User: The target is isopropylmalate/homocitrate/citramalate synthase from Cyanophyceae.

Target sequence: MTLQETLFPRSRYYGQPLAEHLNFNQALQEFTNRVAITCSLETGGKISPTEAVQQLETLWQQLQQAKEQLAIDQKLK

Starting binder: SKFKKISKLADMIVDHYQNGPDGPLTIDEVMEMLSPLMDVLRALADGGDEDEVIDALERYIRRRLRRQ

Folding the sequences together gives this model.
Amino acid sequence: MTLQETLFPRSRYYGQPLAEHLNFNQALQEFTNRVAITCSLETGGKISPTEAVQQLETLWQQLQQAKEQLAIDQKLK
Amino acid sequence: SKFKKISKLADMIVDHYQNGPDGPLTIDEVMEMLSPLMDVLRALADGGDEDEVIDALERYIRRRLRRQ
Repeated sequence: MTLQETLFPRSRYYGQPLAEHLNFNQALQEFTNRVAITCSLETGGKISPTEAVQQLETLWQQLQQAKEQLAIDQKLK
Repeated sequence: SKFKKISKLADMIVDHYQNGPDGPLTIDEVMEMLSPLMDVLRALADGGDEDEVIDALERYIRRRLRRQ
């Protein structure tokens, strides 16, 4: 078992993702997990729609930063 | 609820990107499909009734994922 498999034991990667894509895949997975939690809290009446969107904007910004970092890393190739 | 439905669409996109069997999506395609979901969430928080937009986005996403 590689270090990569130890740190990131979840889903298979079709198309053999490159090492620089691992950070983005991780951010994407975190994005969807957190979005599901936030949307469930809004649906359950625990937070307002406005509060939910504020949390989702933060998550969206984090995902965009991960995409930007990937583009930077690809340029160094 | 509308928020919950949107979160399920986002999950479907990401699942397809990470686990799709043929012709995986590009990162740009993933972001292209997620961005309008964020726009709908913003509109819902402003008090909008986005039922028709949500239905149209679901059809668009499902069509796109089947062809990718």

All structures and binding outcomes here are computational estimates, and none has been measured.

Does mutating the binder from F to N at position 3, Y to L at position 17 and A to L at position 45 weaken or strengthen association?

Advisor: It greatly weakens predicted association, so the starting binder remains the parent sequence. There, F3 lies against target C39, E42, P49, A52 and V53, Y17 hydrogen-bonds to target N25, and A45 meets target P49 and V53. The mutant cannot be placed reliably, so its contacts offer no explanation.

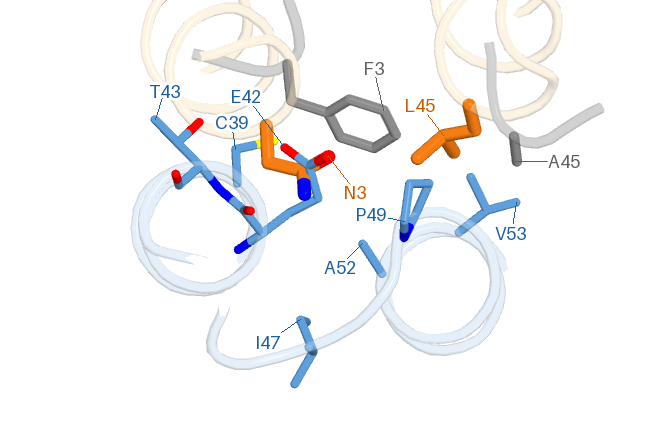
F to N at position 3 and A to L at position 45, overlaid on the parent pose near target C39, P49 and V53, with old side chains gray, new ones orange and target residues blue. Throughout, dashed lines are the polar contacts of just the one model drawn; the discussion ignores those that don't recur across predictions.

User: Should Q to W at position 18 with R to Y at position 42 be avoided?

Advisor: Not necessarily; the pair is predicted to be neutral, and the parent sequence stays. W18 trades a hydrogen bond to the target's N25 backbone for contact with its L28 and Q29. Y42 gives up the salt bridge to target E57 and meets target V53. New packing may offset the lost polar interactions.

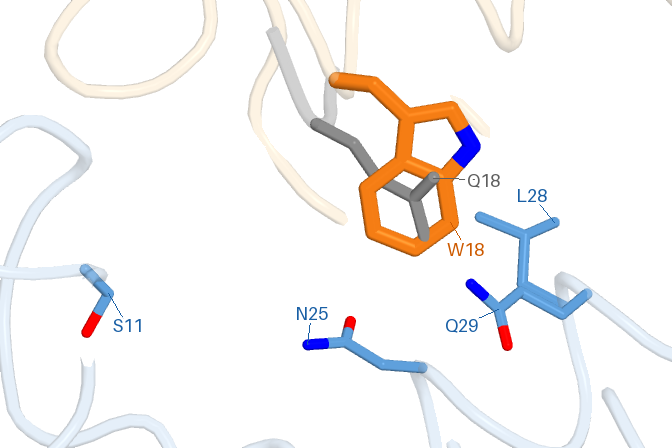
Q to W at position 18, near target N25, L28 and Q29.

User: Does a mutant with A to V at position 10 and D to A at position 11 retain less affinity than the parent sequence?

Advisor: No, it is predicted to hold more, and it becomes the parent sequence. A10 only grazes target T32, whereas the larger V10 rests against target F31 and T32. Position 11 hardly reaches the target either way. Valine may fill a hydrophobic gap and alanine may steady the first helix, but their effects cannot be separated.

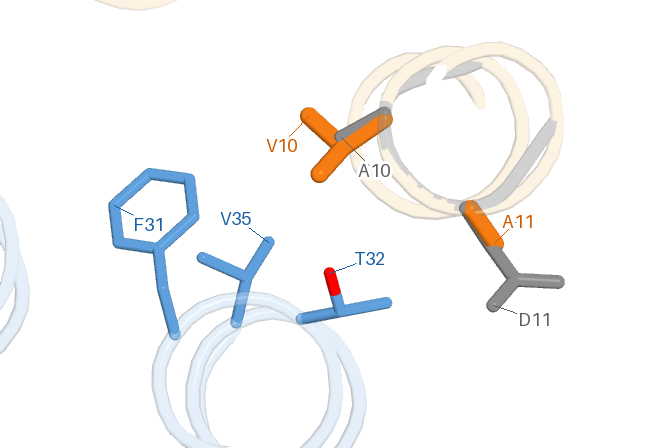
A to V at position 10 and D to A at position 11, near target F31, T32 and V35.

User: Would skipping F to N at position 3 with L to Q at position 41 mean missing a better binder?

Advisor: No, drop it; predicted binding declines sharply. N3 keeps target C39 and hydrogen-bonds to E42, but loses the target's P49, A52 and V53. Q41 still meets target L56, now with a polar side chain. Both amides probably suit this greasy patch poorly.

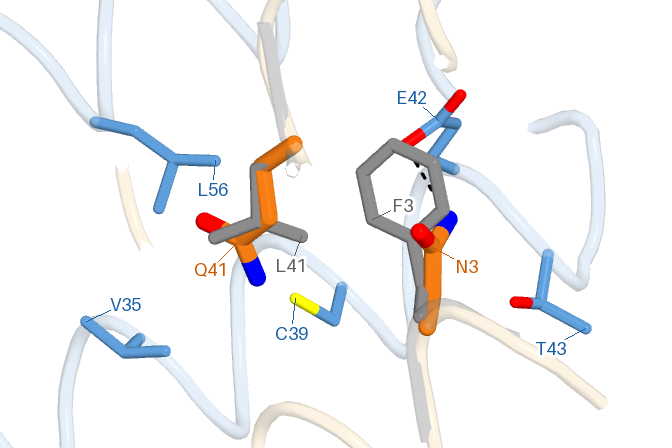
F to N at position 3 and L to Q at position 41, with the parent overlaid on the new pose near target C39, E42 and L56.

User: Is complex formation favoured or disfavoured by I to V at position 27 and L to V at position 41?

Advisor: Neither, in the predictions, so the parent sequence stands. V27 keeps target F24 and K67 and adds L70, while V41 keeps target L56 and adds V53. Binder S1, S7 and Q18 lose contacts, perhaps cancelling those gains.

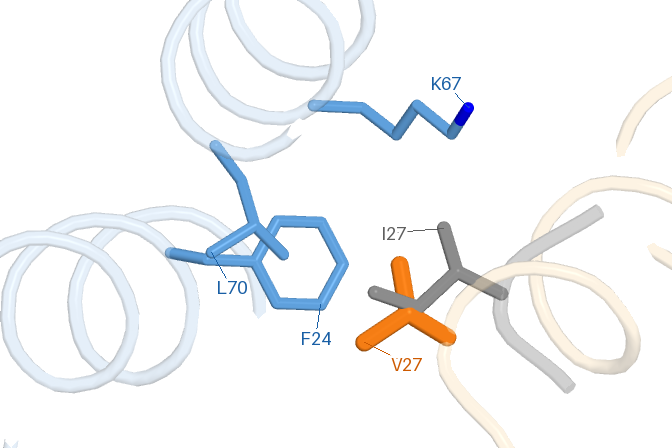
I to V at position 27, beside target F24, K67 and L70.

User: Do S to A at position 7, I to V at position 27 and L to F at position 34 weaken or strengthen binding?

Advisor: Neither; modelled binding is steady, and the mutant is set aside. F34 extends beyond target F31 and W60 to L28 and L63, A7 keeps target C39 but loses V35, and V27 keeps the same partners. Wider contact need not bring improvement.

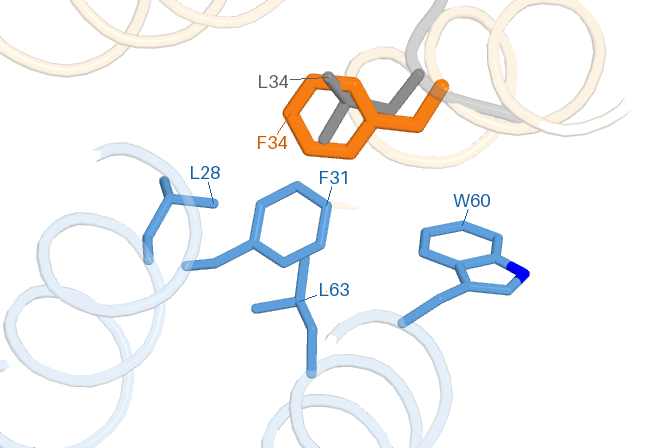
L to F at position 34, among target L28, F31, W60 and L63.

User: Is association weakened or strengthened by K to M at position 4, I to V at position 27 and A to P at position 45?

Advisor: It is predicted to strengthen, making this the new parent sequence. K4 only brushes target C39, S40 and T43, while the uncharged M4 settles against them. P45, in the second helix, adds target T50 to P49 and V53, and V27 adds target L70. Because V27 also appears in neutral mutants, M4 and P45 are likelier contributors, though neither is isolated.

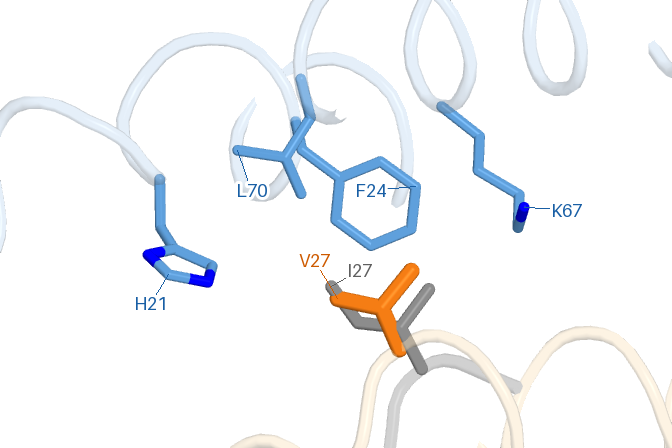
I to V at position 27, near target H21, F24, K67 and L70.

User: Should I avoid combining F to Y at position 3, V to M at position 14 and M to L at position 31?

Advisor: Yes, predicted binding drops. Y3 loses target A52, V53 and L56, possibly because its hydroxyl is poorly accommodated among nonpolar side chains. L31 also loses target Q64, and although M14 gains target T32, the parent sequence stays ahead.

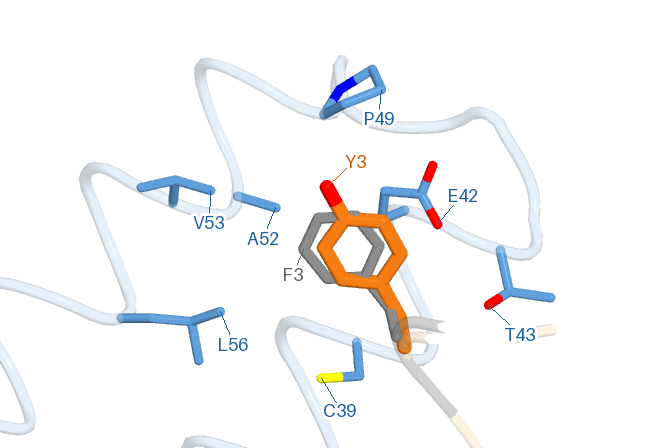
F to Y at position 3, near target C39, A52, V53 and L56.

User: With Y to H at position 17, V to Y at position 27 and M to Y at position 38, does the binder retain less affinity?

Advisor: Yes, it is expected to retain less. H17 preserves the hydrogen bond to target N25 but no longer covers target F24 and L28. Y27 loses target K67, and Y38 shifts from target L56 to E57. Reduced hydrophobic packing is a plausible cause.

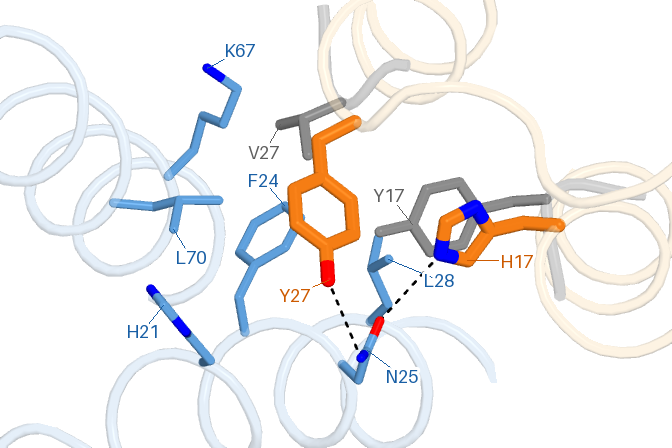
V to Y at position 27 and Y to H at position 17, near target F24, N25, L28 and K67.

User: Suppose I leave out T to S at position 26, L to V at position 41 and G to P at position 48. Do I miss a better binder?

Advisor: No, leave it out; computed binding declines. V41 again adds target V53, as it does in a neutral mutant. Loop positions 26 and 48 have no lasting target contact before or after, yet binder S1, M4 and P45 lose packing with target T43, S40 and P49, respectively. An altered loop shape might be responsible.

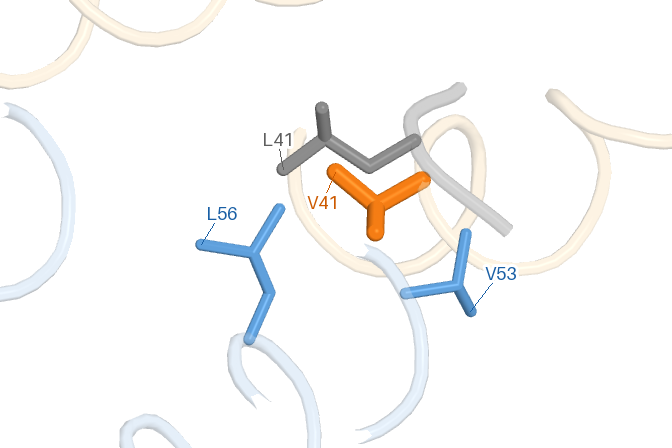
L to V at position 41, beside target V53 and L56.

User: Do M to F at position 4, Y to I at position 17 and M to V at position 38 favour or disfavour complex formation?

Advisor: They strongly disfavour it in the predictions. F4 only skims target C39 and T43. I17 loses target F24 and the N25 hydrogen bond and scarcely reaches L28, while the shorter V38 keeps target W60 but loses L56. The interface appears to loosen at both ends and in the middle.

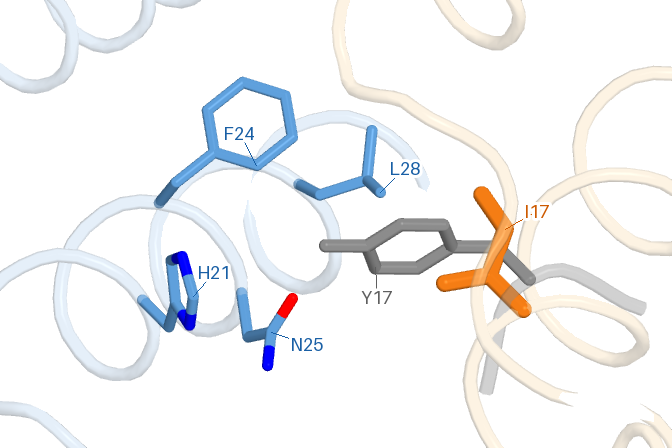
Y to I at position 17, near target F24, N25 and L28.

User: Does binding weaken or strengthen with D to P at position 22, L to F at position 34 and L to V at position 41?

Advisor: Neither; it is predicted to hold steady, leaving the parent sequence in place. Loop position 22 makes no stable target contact either way. F34 adds target L63 and V41 adds target V53, perhaps balancing losses that include binder Y17's hydrogen bond to target N25.

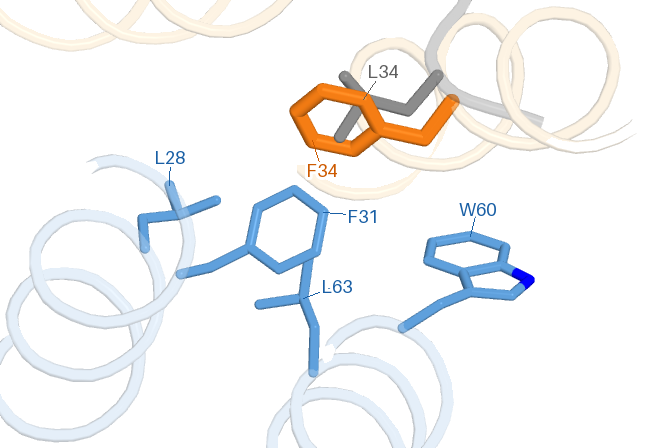
L to F at position 34, near target F31, W60 and L63.

User: Does S to A at position 7 with D to P at position 22 weaken or strengthen association?

Advisor: It does neither in the model, and is not carried forward. Alanine meets target C39 just as serine does, and position 22 still has no steady target partner. The serine hydroxyl seems dispensable.

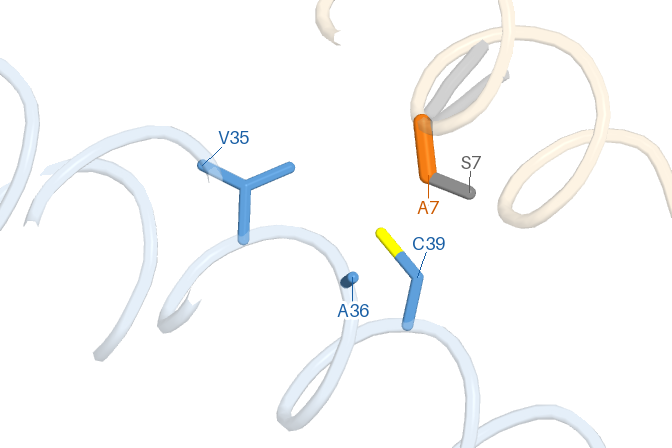
S to A at position 7, near target V35, A36 and C39.

User: Should S to H at position 1, A to Q at position 11 and V to Y at position 14 be avoided?

Advisor: Not necessarily; predicted binding is about the same, though the parent sequence stays. H1 touches target T43 without serine's hydrogen bond, and Q11 remains at the fringe of target T32. Y14 spreads from target L28 to Q29 and T32, suggesting room for a ring there.

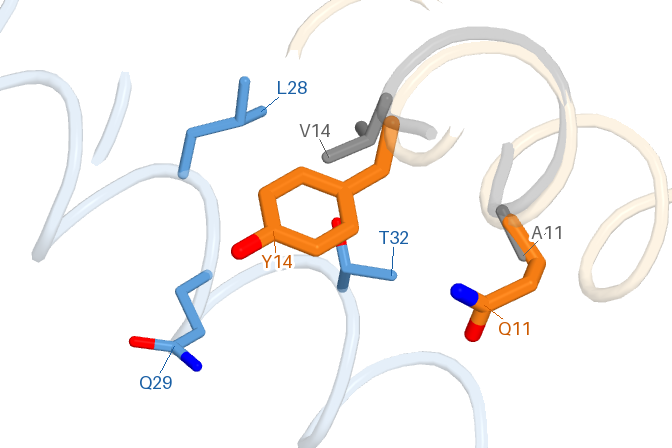
V to Y at position 14 and A to Q at position 11, near target L28, Q29 and T32.

User: Does the mutant with V to M at position 10, L to W at position 34 and M to L at position 38 retain less affinity?

Advisor: Yes, far less by prediction. M10 loses target T32, and L38 loses target L56. W34 adds target L28 and L63, as phenylalanine does in a neutral mutant. Tryptophan's greater bulk may crowd the centre, but the contacts alone do not establish that.

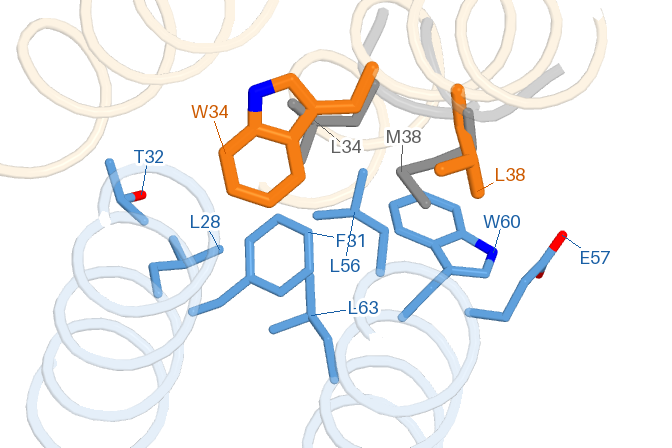
L to W at position 34 and M to L at position 38, near target F31, L56, W60 and L63.

User: Would dropping V to F at position 27, L to Y at position 34 and R to K at position 42 cost me a better binder?

Advisor: No, modelled binding falls steeply. K42 touches target E57 without arginine's salt bridge, and binder Y17 loses its hydrogen bond. F27 exchanges target L70 for L28 and L63, while Y34 brings a hydroxyl toward target F31, W60 and L63. Lost polar bonds, crowding or hydroxyl burial could each contribute.

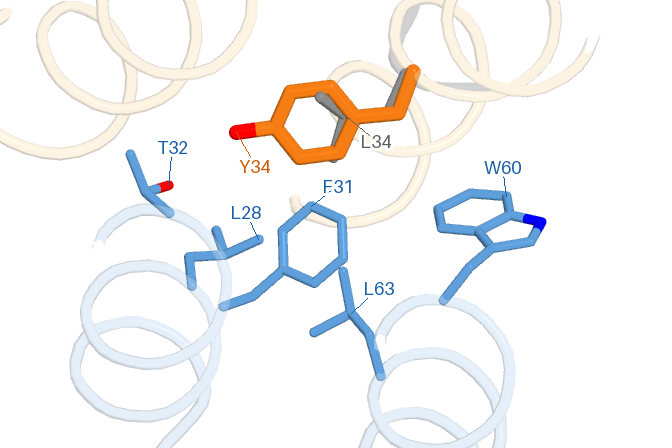
L to Y at position 34, near target F31, W60 and L63.

User: Is complex formation favoured or disfavoured by F to M at position 3 and V to F at position 27?

Advisor: It is predicted to be heavily disfavoured. M3 loses target V53 and L56, suggesting that a flexible hydrophobic chain cannot replace the ring. F27 keeps valine's partners, but binder Y17 again loses its bond to target N25, so position 3 may not be solely responsible.

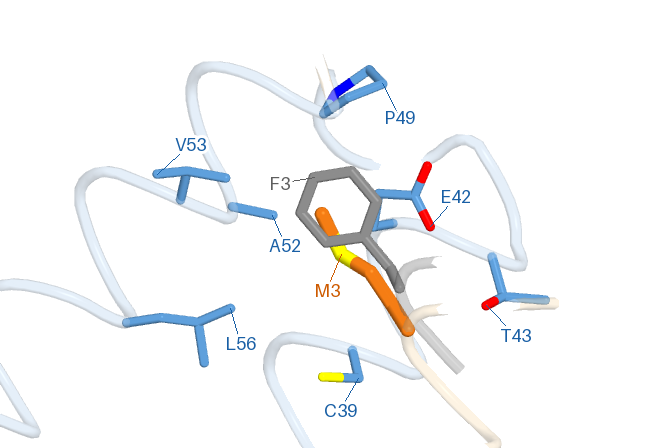
F to M at position 3, near target C39, P49, V53 and L56.

User: Do F to Y at position 3, D to R at position 28 and M to I at position 38 weaken or strengthen binding?

Advisor: They weaken predicted binding. Y3 again loses target A52, V53 and L56, and I38 also loses target L56. R28 reverses the charge and removes the salt bridge to target K67. Any of these could matter.

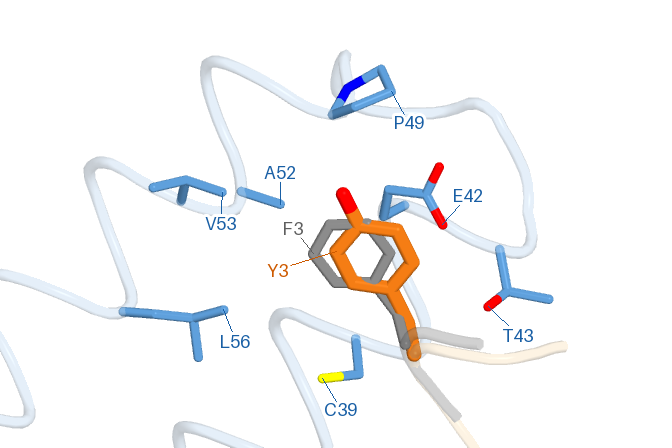
F to Y at position 3, near target E42, P49, A52 and V53.

User: Which design comes out best overall?

Advisor: The current parent sequence, which is predicted to bind better than the start. It carries K to M at position 4, A to V at position 10, D to A at position 11, I to V at position 27 and A to P at position 45.

Final binder: SKFMKISKLVAMIVDHYQNGPDGPLTVDEVMEMLSPLMDVLRALPDGGDEDEVIDALERYIRRRLRRQ

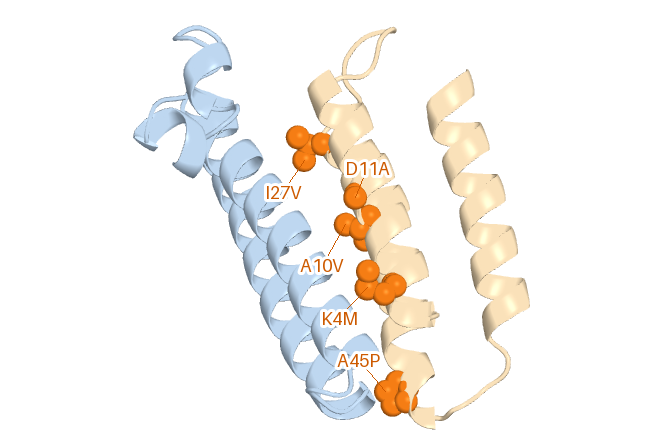
The final complex, with the target pale blue, the binder pale orange and side chains that differ from the start as orange spheres.

User: What does this target want from a binder?

Advisor: The predictions favour a closely fitted hydrophobic face across both helices, although combined mutations make each position's role an inference. On the first helix, they favour F3 in the target patch running from C39 to L56, M4 by target S40 and T43, V10 against target F31 with A11 alongside, and Y17 covering target F24 and L28 while bonding to N25.

On the second, they favour valine or isoleucine at 27, M31 and leucine or phenylalanine at 34 against target W60, M38 spanning target L56 and W60, and P45 near target P49. Acidic D28 and basic R42 pair with target K67 and E57.

Binder positions 7, 18 and 22 appear tolerant. The predictions argue against replacing F3, Y17 or M38, or placing aromatics at 27 or tyrosine or tryptophan at 34, since every mutant containing such a mutation fares worse.